Target, an anti-sigma factor antagonist from Streptomycetaceae: MSTLGINVSEAPPRTTIALTGELDLETCPQVTTVTDELRLRGTTLRVDLSGVTFIGSTSLNMLLSLRLRAEAEGGTLELTGLQHQAERVLALTGTRDLFRILPSVPPVAPGVVGACC

Starting binder, a nanobody (VHH): DVQLVESGGGLVNPGGSLRLSCAASGRTSSITLMGWFRQAPGKEREFVVAIFSTGITLDAVSLEGRFTISRDNAKNTVYLQINSLRPEDTAVYYCASADRPSGLPRSYEDLFDYWGQGTLVTVSS

Here is the predicted structure of the unmutated complex.
């Protein structure tokens, strides 16, 4: 049975949705239910896929629909945290150019930035 | 240099089904996406469904799964199966294609480069 965790973090002008688990026919509607409650005007919606090890047709359909809705409402959508399988799916389908995808960012050493000064 | 020809439109009863076809010709080897739009009288053209050459599909959620796209790669043809037809499905249906969508499209229409002439579907009321 598929399960999905959804965490929403708001730090205007950005809203981040972190997804953990499986994105498939059973779980994508849960994401849509959450995003239907969001006001996207003037915001950047970041979808963090770092906890998602598998995507397919249903996930791509949901993500593109969400991106186009964000554009229609006057916001934007970004993807981050794509794992290897997701990167391969986007490359093989030729759909990578349909999304704004953030580059991978190395972990920031936790004590260096905050502790030093 | 891509030509798209729709066929299969006509008059149908409510609750019926209809299959539209769109045959591509010309420089078809570069087509990566084919799809369907519709425009009802007095309305803006709206996205219905599309399929990538990989088999990945895009659906307009508002149409509740009554519209199914399929493709025959050997014939460079896509089909639109419309089930449970309603009077509000009356529209001109347009086929569209894209060689390689890019550039962060702002709408479904921005995905597509070439358009057919359209075929009329009338659902009796």
């Amino acid at each position: 049975m598929s399960t999905l965790g959804i965490n929403v973090s708001e730090a205007p002008p950005r809203t981040t949705i972190a997804l953990t688990g499986e994105l498939d026919l059973e779980t994508c509607p849960q994401v849509t239910t959450v995003t239907d409650e969001l006001r996207l005007r003037g915001t950047t919606l970041r979808v963090d896929l770092s906890g998602v090890t598998f995507i397919g047709s249903t996930s791509l359909n949901m993500l593109l629909s969400l991106r186009l809705r964000a554009e229609a409402e006057g916001g934007t959508l970004e993807l981050t945290g794509l794992q290897h399988q997701a990167e391969r799916v986007l490359a093989l389908t030729g759909t990578r150019d349909l999304f704004r995808i953030l580059p991978s960012v190395p972990p920031v050493a936790p004590g260096v930035v905050g502790a030093c000064c | 240099d891509v030509q798209l020809v729709e066929s299969g439109g006509g008059l149908v009863n409510p609750g019926g089904s209809l299959r539209l076809s769109c045959a591509a010709s010309g420089r078809t080897s570069s087509i990566t996406l084919m799809g369907w739009f519709r425009q009802a009288p007095g309305k803006e053209r709206e996205f219905v469904v599309a399929i990538f050459s990989t088999g990945i599909t895009l659906d307009a959620v508002s149409l509740e799964g009554r519209f199914t796209i399929s493709r025959d790669n050997a014939k460079n043809t896509v089909y639109l199966q419309i089930n449970s037809l309603r009077p509000e499905d009356t529209a001109v249906y347009y086929c569209a294609s894209a060689d390689r969508p890019s550039g962060l499209p702002r709408s479904y229409e921005d995905l597509f480069d070439y358009w057919g002439q359209g075929t009329l579907v009338t659902v009796s009321s």

The site is mostly helical, formed largely by target residues from S57 to A72 and from V89 to L98. Numbering runs sequentially along each chain, with no antibody scheme. All structures and outcomes here are computed predictions, and none has been measured.

At the start, the binder's CDR2 lays F52, T54, I56 and L58 across target S57, N61, L64, T93, T95 and L98, and the backbone of binder D59 hydrogen-bonds to target N61. CDR3 gathers around target L98 and also reaches target S65, R67, L68, F99 and R100. Each variant is built on the template, meaning the best design so far.

The first variant changes L to S at position 58 and P to S at position 101. Binder L58 rests on target N61 and L64, and binder P101 on target L98. Carrying both serines, the nanobody is predicted to be a far weaker binder than the template. No reliable pose emerges. Lost nonpolar packing is a plausible cause, but the two edits cannot be separated here.

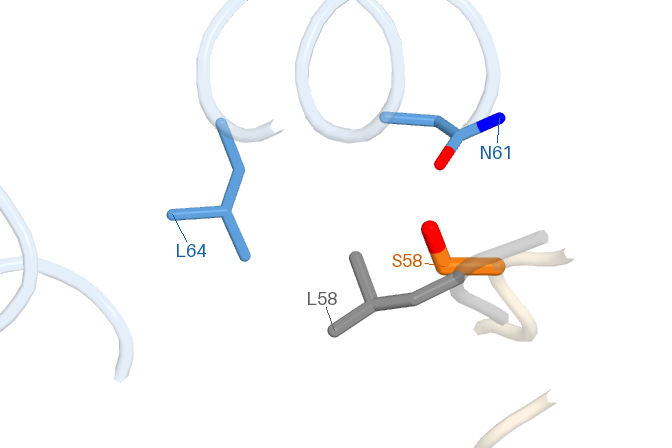
L to S at position 58, laid onto the template's pose, with the old side chain gray, the new one orange and target N61 and L64 blue. Only one of the repeated predictions is pictured each time, with dashes for its possible hydrogen bonds; the text follows the consensus of the predictions, so the two can differ.

Next come L to D at position 58 and S to D at position 107. The leucine sits against target N61 and L64, while the CDR3 serine only grazes target L68. Flagging this pair: predicted to be far looser than the template. The complex cannot be modelled with confidence. Burying a carboxylate beside target L64 would be costly, though the second aspartate may contribute too.

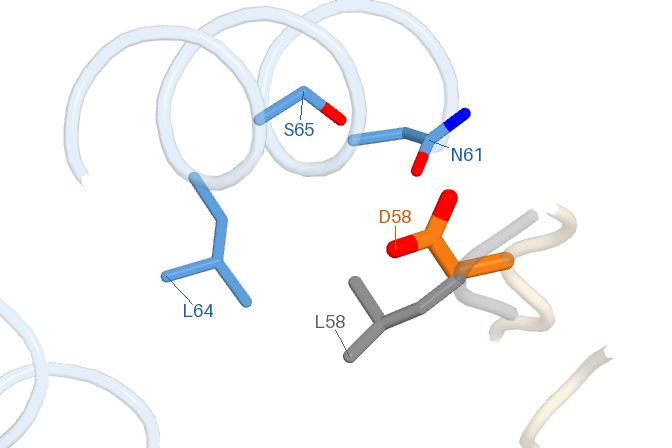
L to D at position 58, laid onto the template's pose beside target N61, L64 and S65.

Another variant combines F to S at position 52 with G to R at position 103. Binder F52 lies on target T95 and L98, and G103 in CDR3 just brushes target D97. Given these edits, the binder is expected to bind the target far worse. Its placement becomes uncertain. Either losing the ring or crowding the loop with arginine could be responsible.

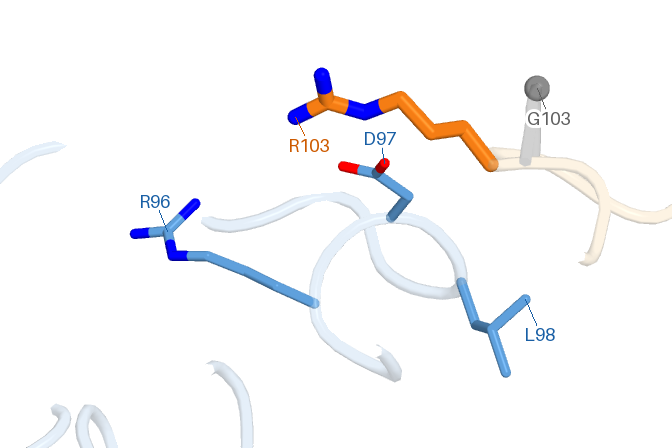
G to R at position 103, laid onto the template's pose near target R96, D97 and L98.

In CDR3, Y to N at position 108 replaces a tyrosine that hydrogen-bonds to target S65 and leans on target L68. With asparagine, the binder is predicted to be much weaker than the template. There is no dependable pose to inspect. Asparagine can form hydrogen bonds, but it presumably lacks the reach and packing surface of the ring.

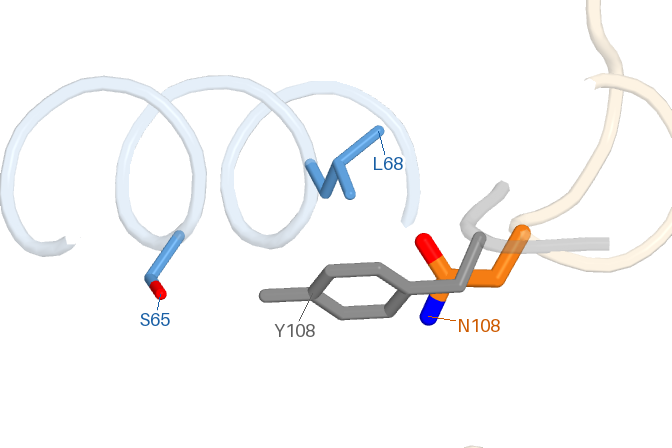
Y to N at position 108, laid onto the template's pose with target S65 and L68.

In CDR2, F to V at position 52 comes with L to N at position 58. The phenylalanine contacts target T95 and L98, and the leucine target N61 and L64. Flagging the two edits: modelled as much looser than the template. The prediction settles on no clear arrangement. Both edits reduce nonpolar surface, which may be the reason, though their shares are unknown.

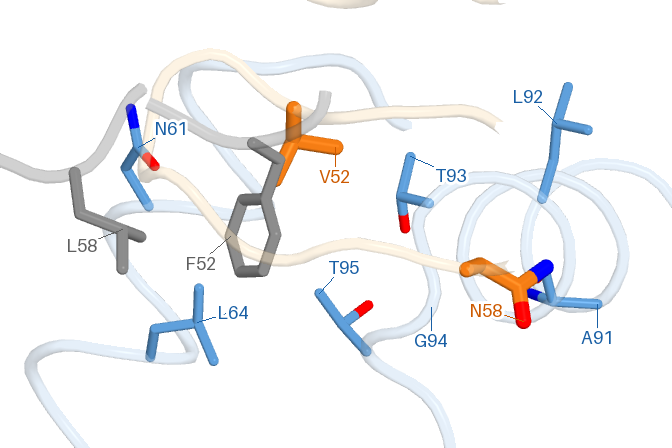
F to V at position 52 and L to N at position 58, with target N61, L64 and A91 through T95.

S to G at position 102 strips the side chain from a CDR3 residue in faint contact with target D97 and L98. If the binder is given this glycine, it is expected to bind about as well as before, and the template stays. G102 keeps the same marginal contacts, suggesting that the serine side chain adds little.

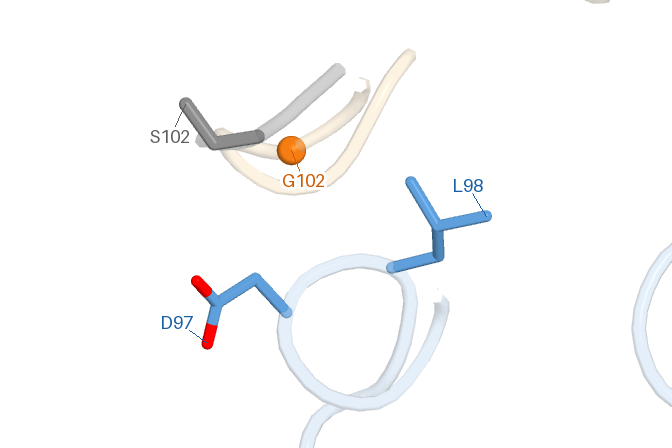
S to G at position 102, next to target D97 and L98.

L to A at position 58 shortens the side chain lying on target N61 and L64. Carrying this edit alone, the binder is predicted to be far weaker than the template. No trustworthy pose results. Alanine is still nonpolar, so leucine's bulk seems to matter. Its loss could also account for the earlier variants with serine, aspartate or asparagine here.

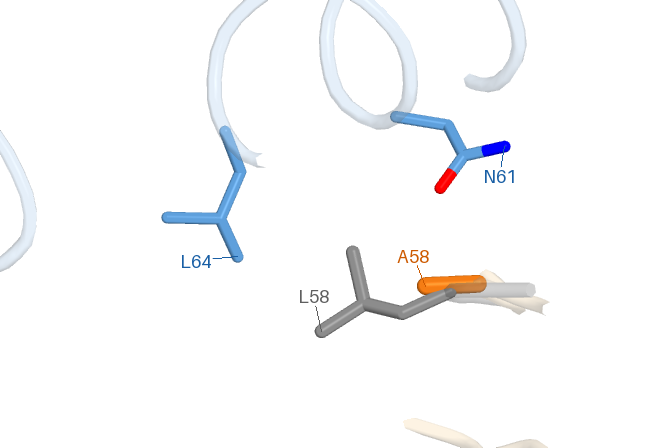
L to A at position 58, laid onto the template's pose by target N61 and L64.

In CDR1, T to N at position 32 alters a residue with no consistent target contact. Flagging this edit: predicted to be far tighter than the template, so the variant takes its place. Binder N32 hydrogen-bonds to the backbone of target T93, plausibly because its amide reaches farther than threonine's hydroxyl.

The interface also shifts. The backbone of binder T57 now bonds to target S57, binder R100 meets target G94, and binder R106 meets target E71. Binder L104 leaves target F99 and R100, and binder P105 loses its backbone bond to target R67. The gain may reflect this resettling as well as the new bond.

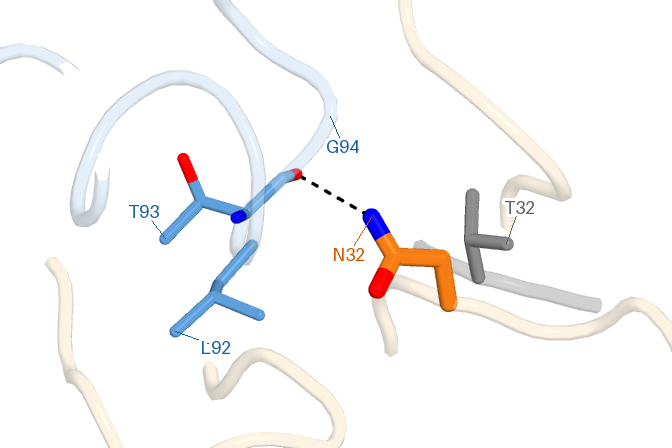
T to N at position 32, with target L92, T93 and G94.

On the N32 template, Y to L at position 108 replaces a tyrosine that now hydrogen-bonds to both target N61 and S65 while covering target L68. Given leucine, the binder is expected to bind far worse. The modelled pose is unreliable. Leucine offers nonpolar surface but no hydroxyl, so packing alone appears insufficient here.

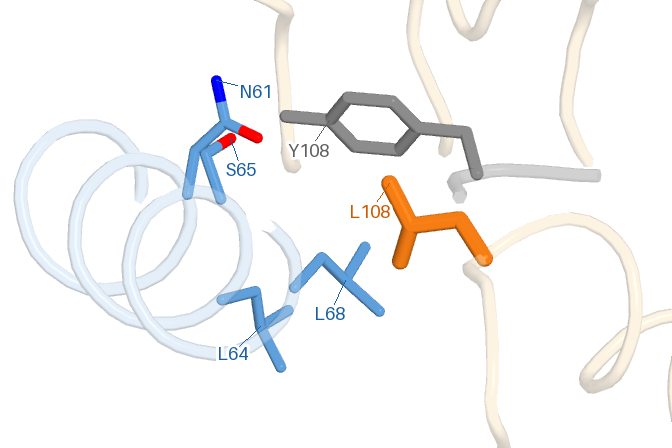
Y to L at position 108, with target N61, L64, S65 and L68.

F to Y at position 52 adds a hydroxyl to a ring that, in this template, sits on target T93 and T95. Carrying tyrosine, the nanobody is predicted to be a much weaker binder. Y52 touches the same threonines. Elsewhere, binder L104 picks up target R67, L98 and F99, binder R106 loses target A72, and binder Y108 loses its bond to target N61. The hydroxyl may fit poorly in a snug spot and displace CDR3.

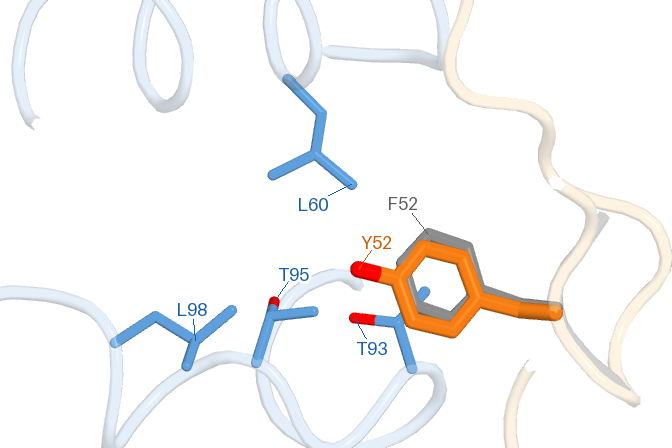
F to Y at position 52, among target L60, T93, T95 and L98.

R to Y at position 106 changes a CDR3 arginine that lies along target E71 and A72. Flagging the tyrosine: modelled as far looser than the template. Y106 keeps only the contact with target E71. A flexible, positive side chain may suit this acidic spot better than a rigid, neutral ring, although no salt bridge is modelled for the arginine.

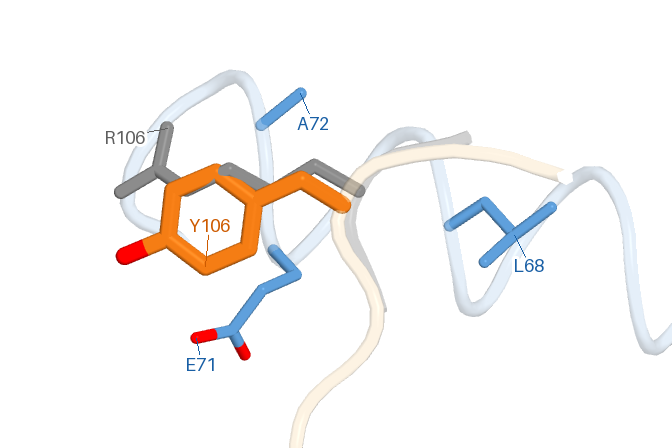
R to Y at position 106, with target L68, E71 and A72.

G to S at position 103 adds a side chain where the loop passes lightly over target R67 and L98. If the binder is given this serine, it is predicted to bind worse. Binder S103 and the backbone of binder L104 both bond to the backbone of target D97, and L104 regains target F99 and R100. However, binder L58 parts from target N61, binder R100 from target G94, and binder P105 from target L68. The new bonds apparently do not repay the lost packing.

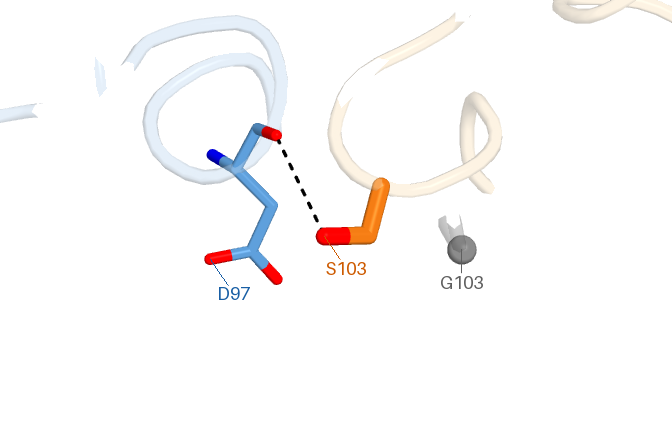
G to S at position 103 beside target D97, with the template laid onto the variant's pose.

In CDR2, T to V at position 54 swaps a hydroxyl for a methyl on a residue now resting against target L92. Carrying valine, the binder is predicted to be stronger than the template, and the edit is kept alongside N32. V54 touches the same leucine, so the contacts do not explain the gain. A fully nonpolar side chain may simply be cheaper to bury there.

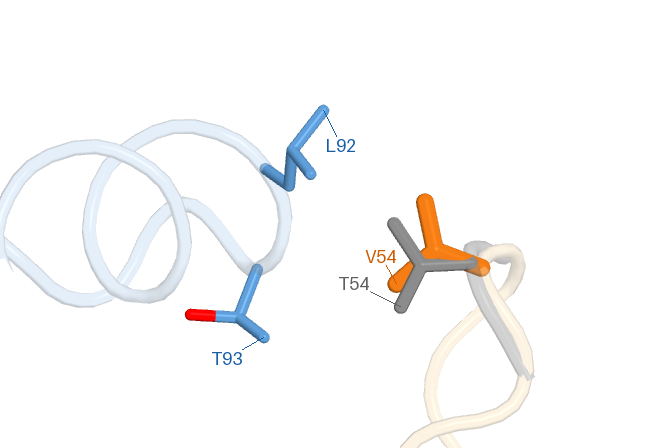
T to V at position 54, with target L92 and T93.

I to F at position 56 is paired with L to F at position 104. Binder I56 contacts target S57 and T93, and binder L104 now contacts target E71. Flagging both phenylalanines: predicted to be tighter than the template, and both are carried forward. Binder F56 spreads over target G56, S57, L60, V89 and T93, binder F104 stays on target E71, and binder V54 adds target T93. The wider packing at position 56 is a tempting explanation, but neither edit is tested alone.

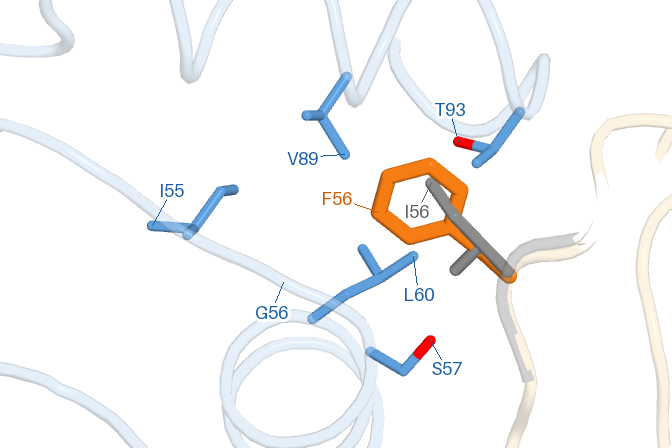
I to F at position 56, among target I55, G56, S57, L60, V89 and T93.

Y to I at position 108 replaces the tyrosine bonded to target N61 and S65 and lying on target L68. Given isoleucine, the binder is predicted to bind worse, so the template stands. I108 still touches target L68 but makes neither hydrogen bond. Together with the asparagine and leucine variants, this suggests that the position needs both packing and a far-reaching polar group.

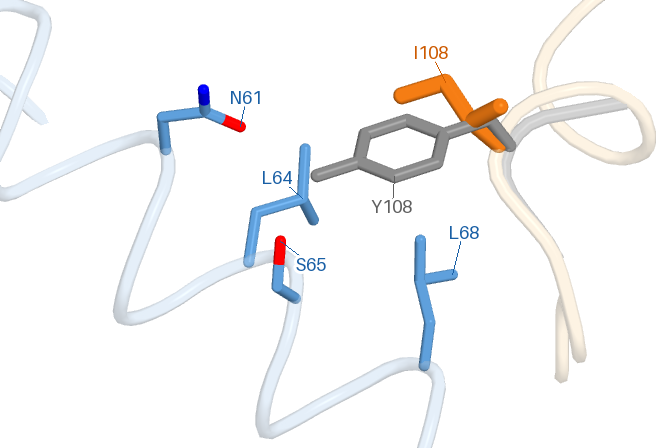
Y to I at position 108, with target N61, L64, S65 and L68.

The best design overall carries N32, V54, F56 and F104. Its interface is modelled with confidence, and it is predicted to bind far better than the start.

Final sequence: DVQLVESGGGLVNPGGSLRLSCAASGRTSSINLMGWFRQAPGKEREFVVAIFSVGFTLDAVSLEGRFTISRDNAKNTVYLQINSLRPEDTAVYYCASADRPSGFPRSYEDLFDYWGQGTLVTVSS

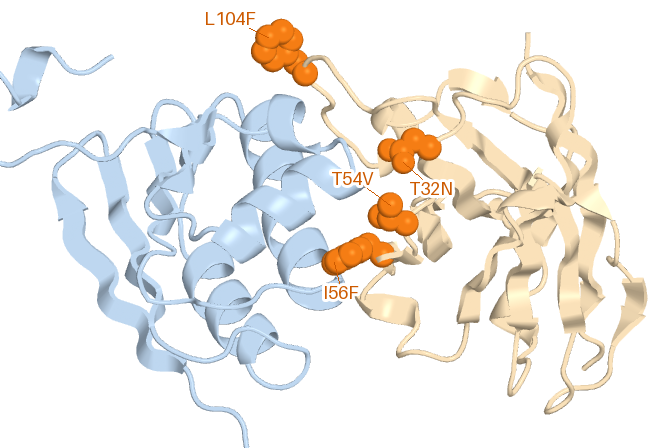
The whole final complex, with the target pale blue, the binder pale orange and the side chains that differ from the start as orange spheres.

Against this target, the predictions favor a nonpolar CDR2 face with well-placed hydrogen bonds nearby. That face has phenylalanine at binder position 52 on target T93 and T95, valine at 54 on target L92 and T93, and leucine at 58 on target N61 and L64. Phenylalanines at 56 and 104 are favored as a pair. The preferred polar anchors are asparagine at 32, reaching the backbone of target T93, and tyrosine at 108, bonding to target N61 and S65 while covering target L68. Arginine is preferred over tyrosine at 106, beside target E71 and A72. Binder P101 and P105 cover target L98, and binder R100 forms a salt bridge with target D97, though no variant isolates their roles. Position 102 accepts serine or glycine.

The predictions disfavor shrinking binder L58, adding a hydroxyl to F52, putting serine in place of G103, and trading Y108 for a short polar or purely aliphatic side chain. They also suggest weighing any new hydrogen bond against the packing it disturbs elsewhere.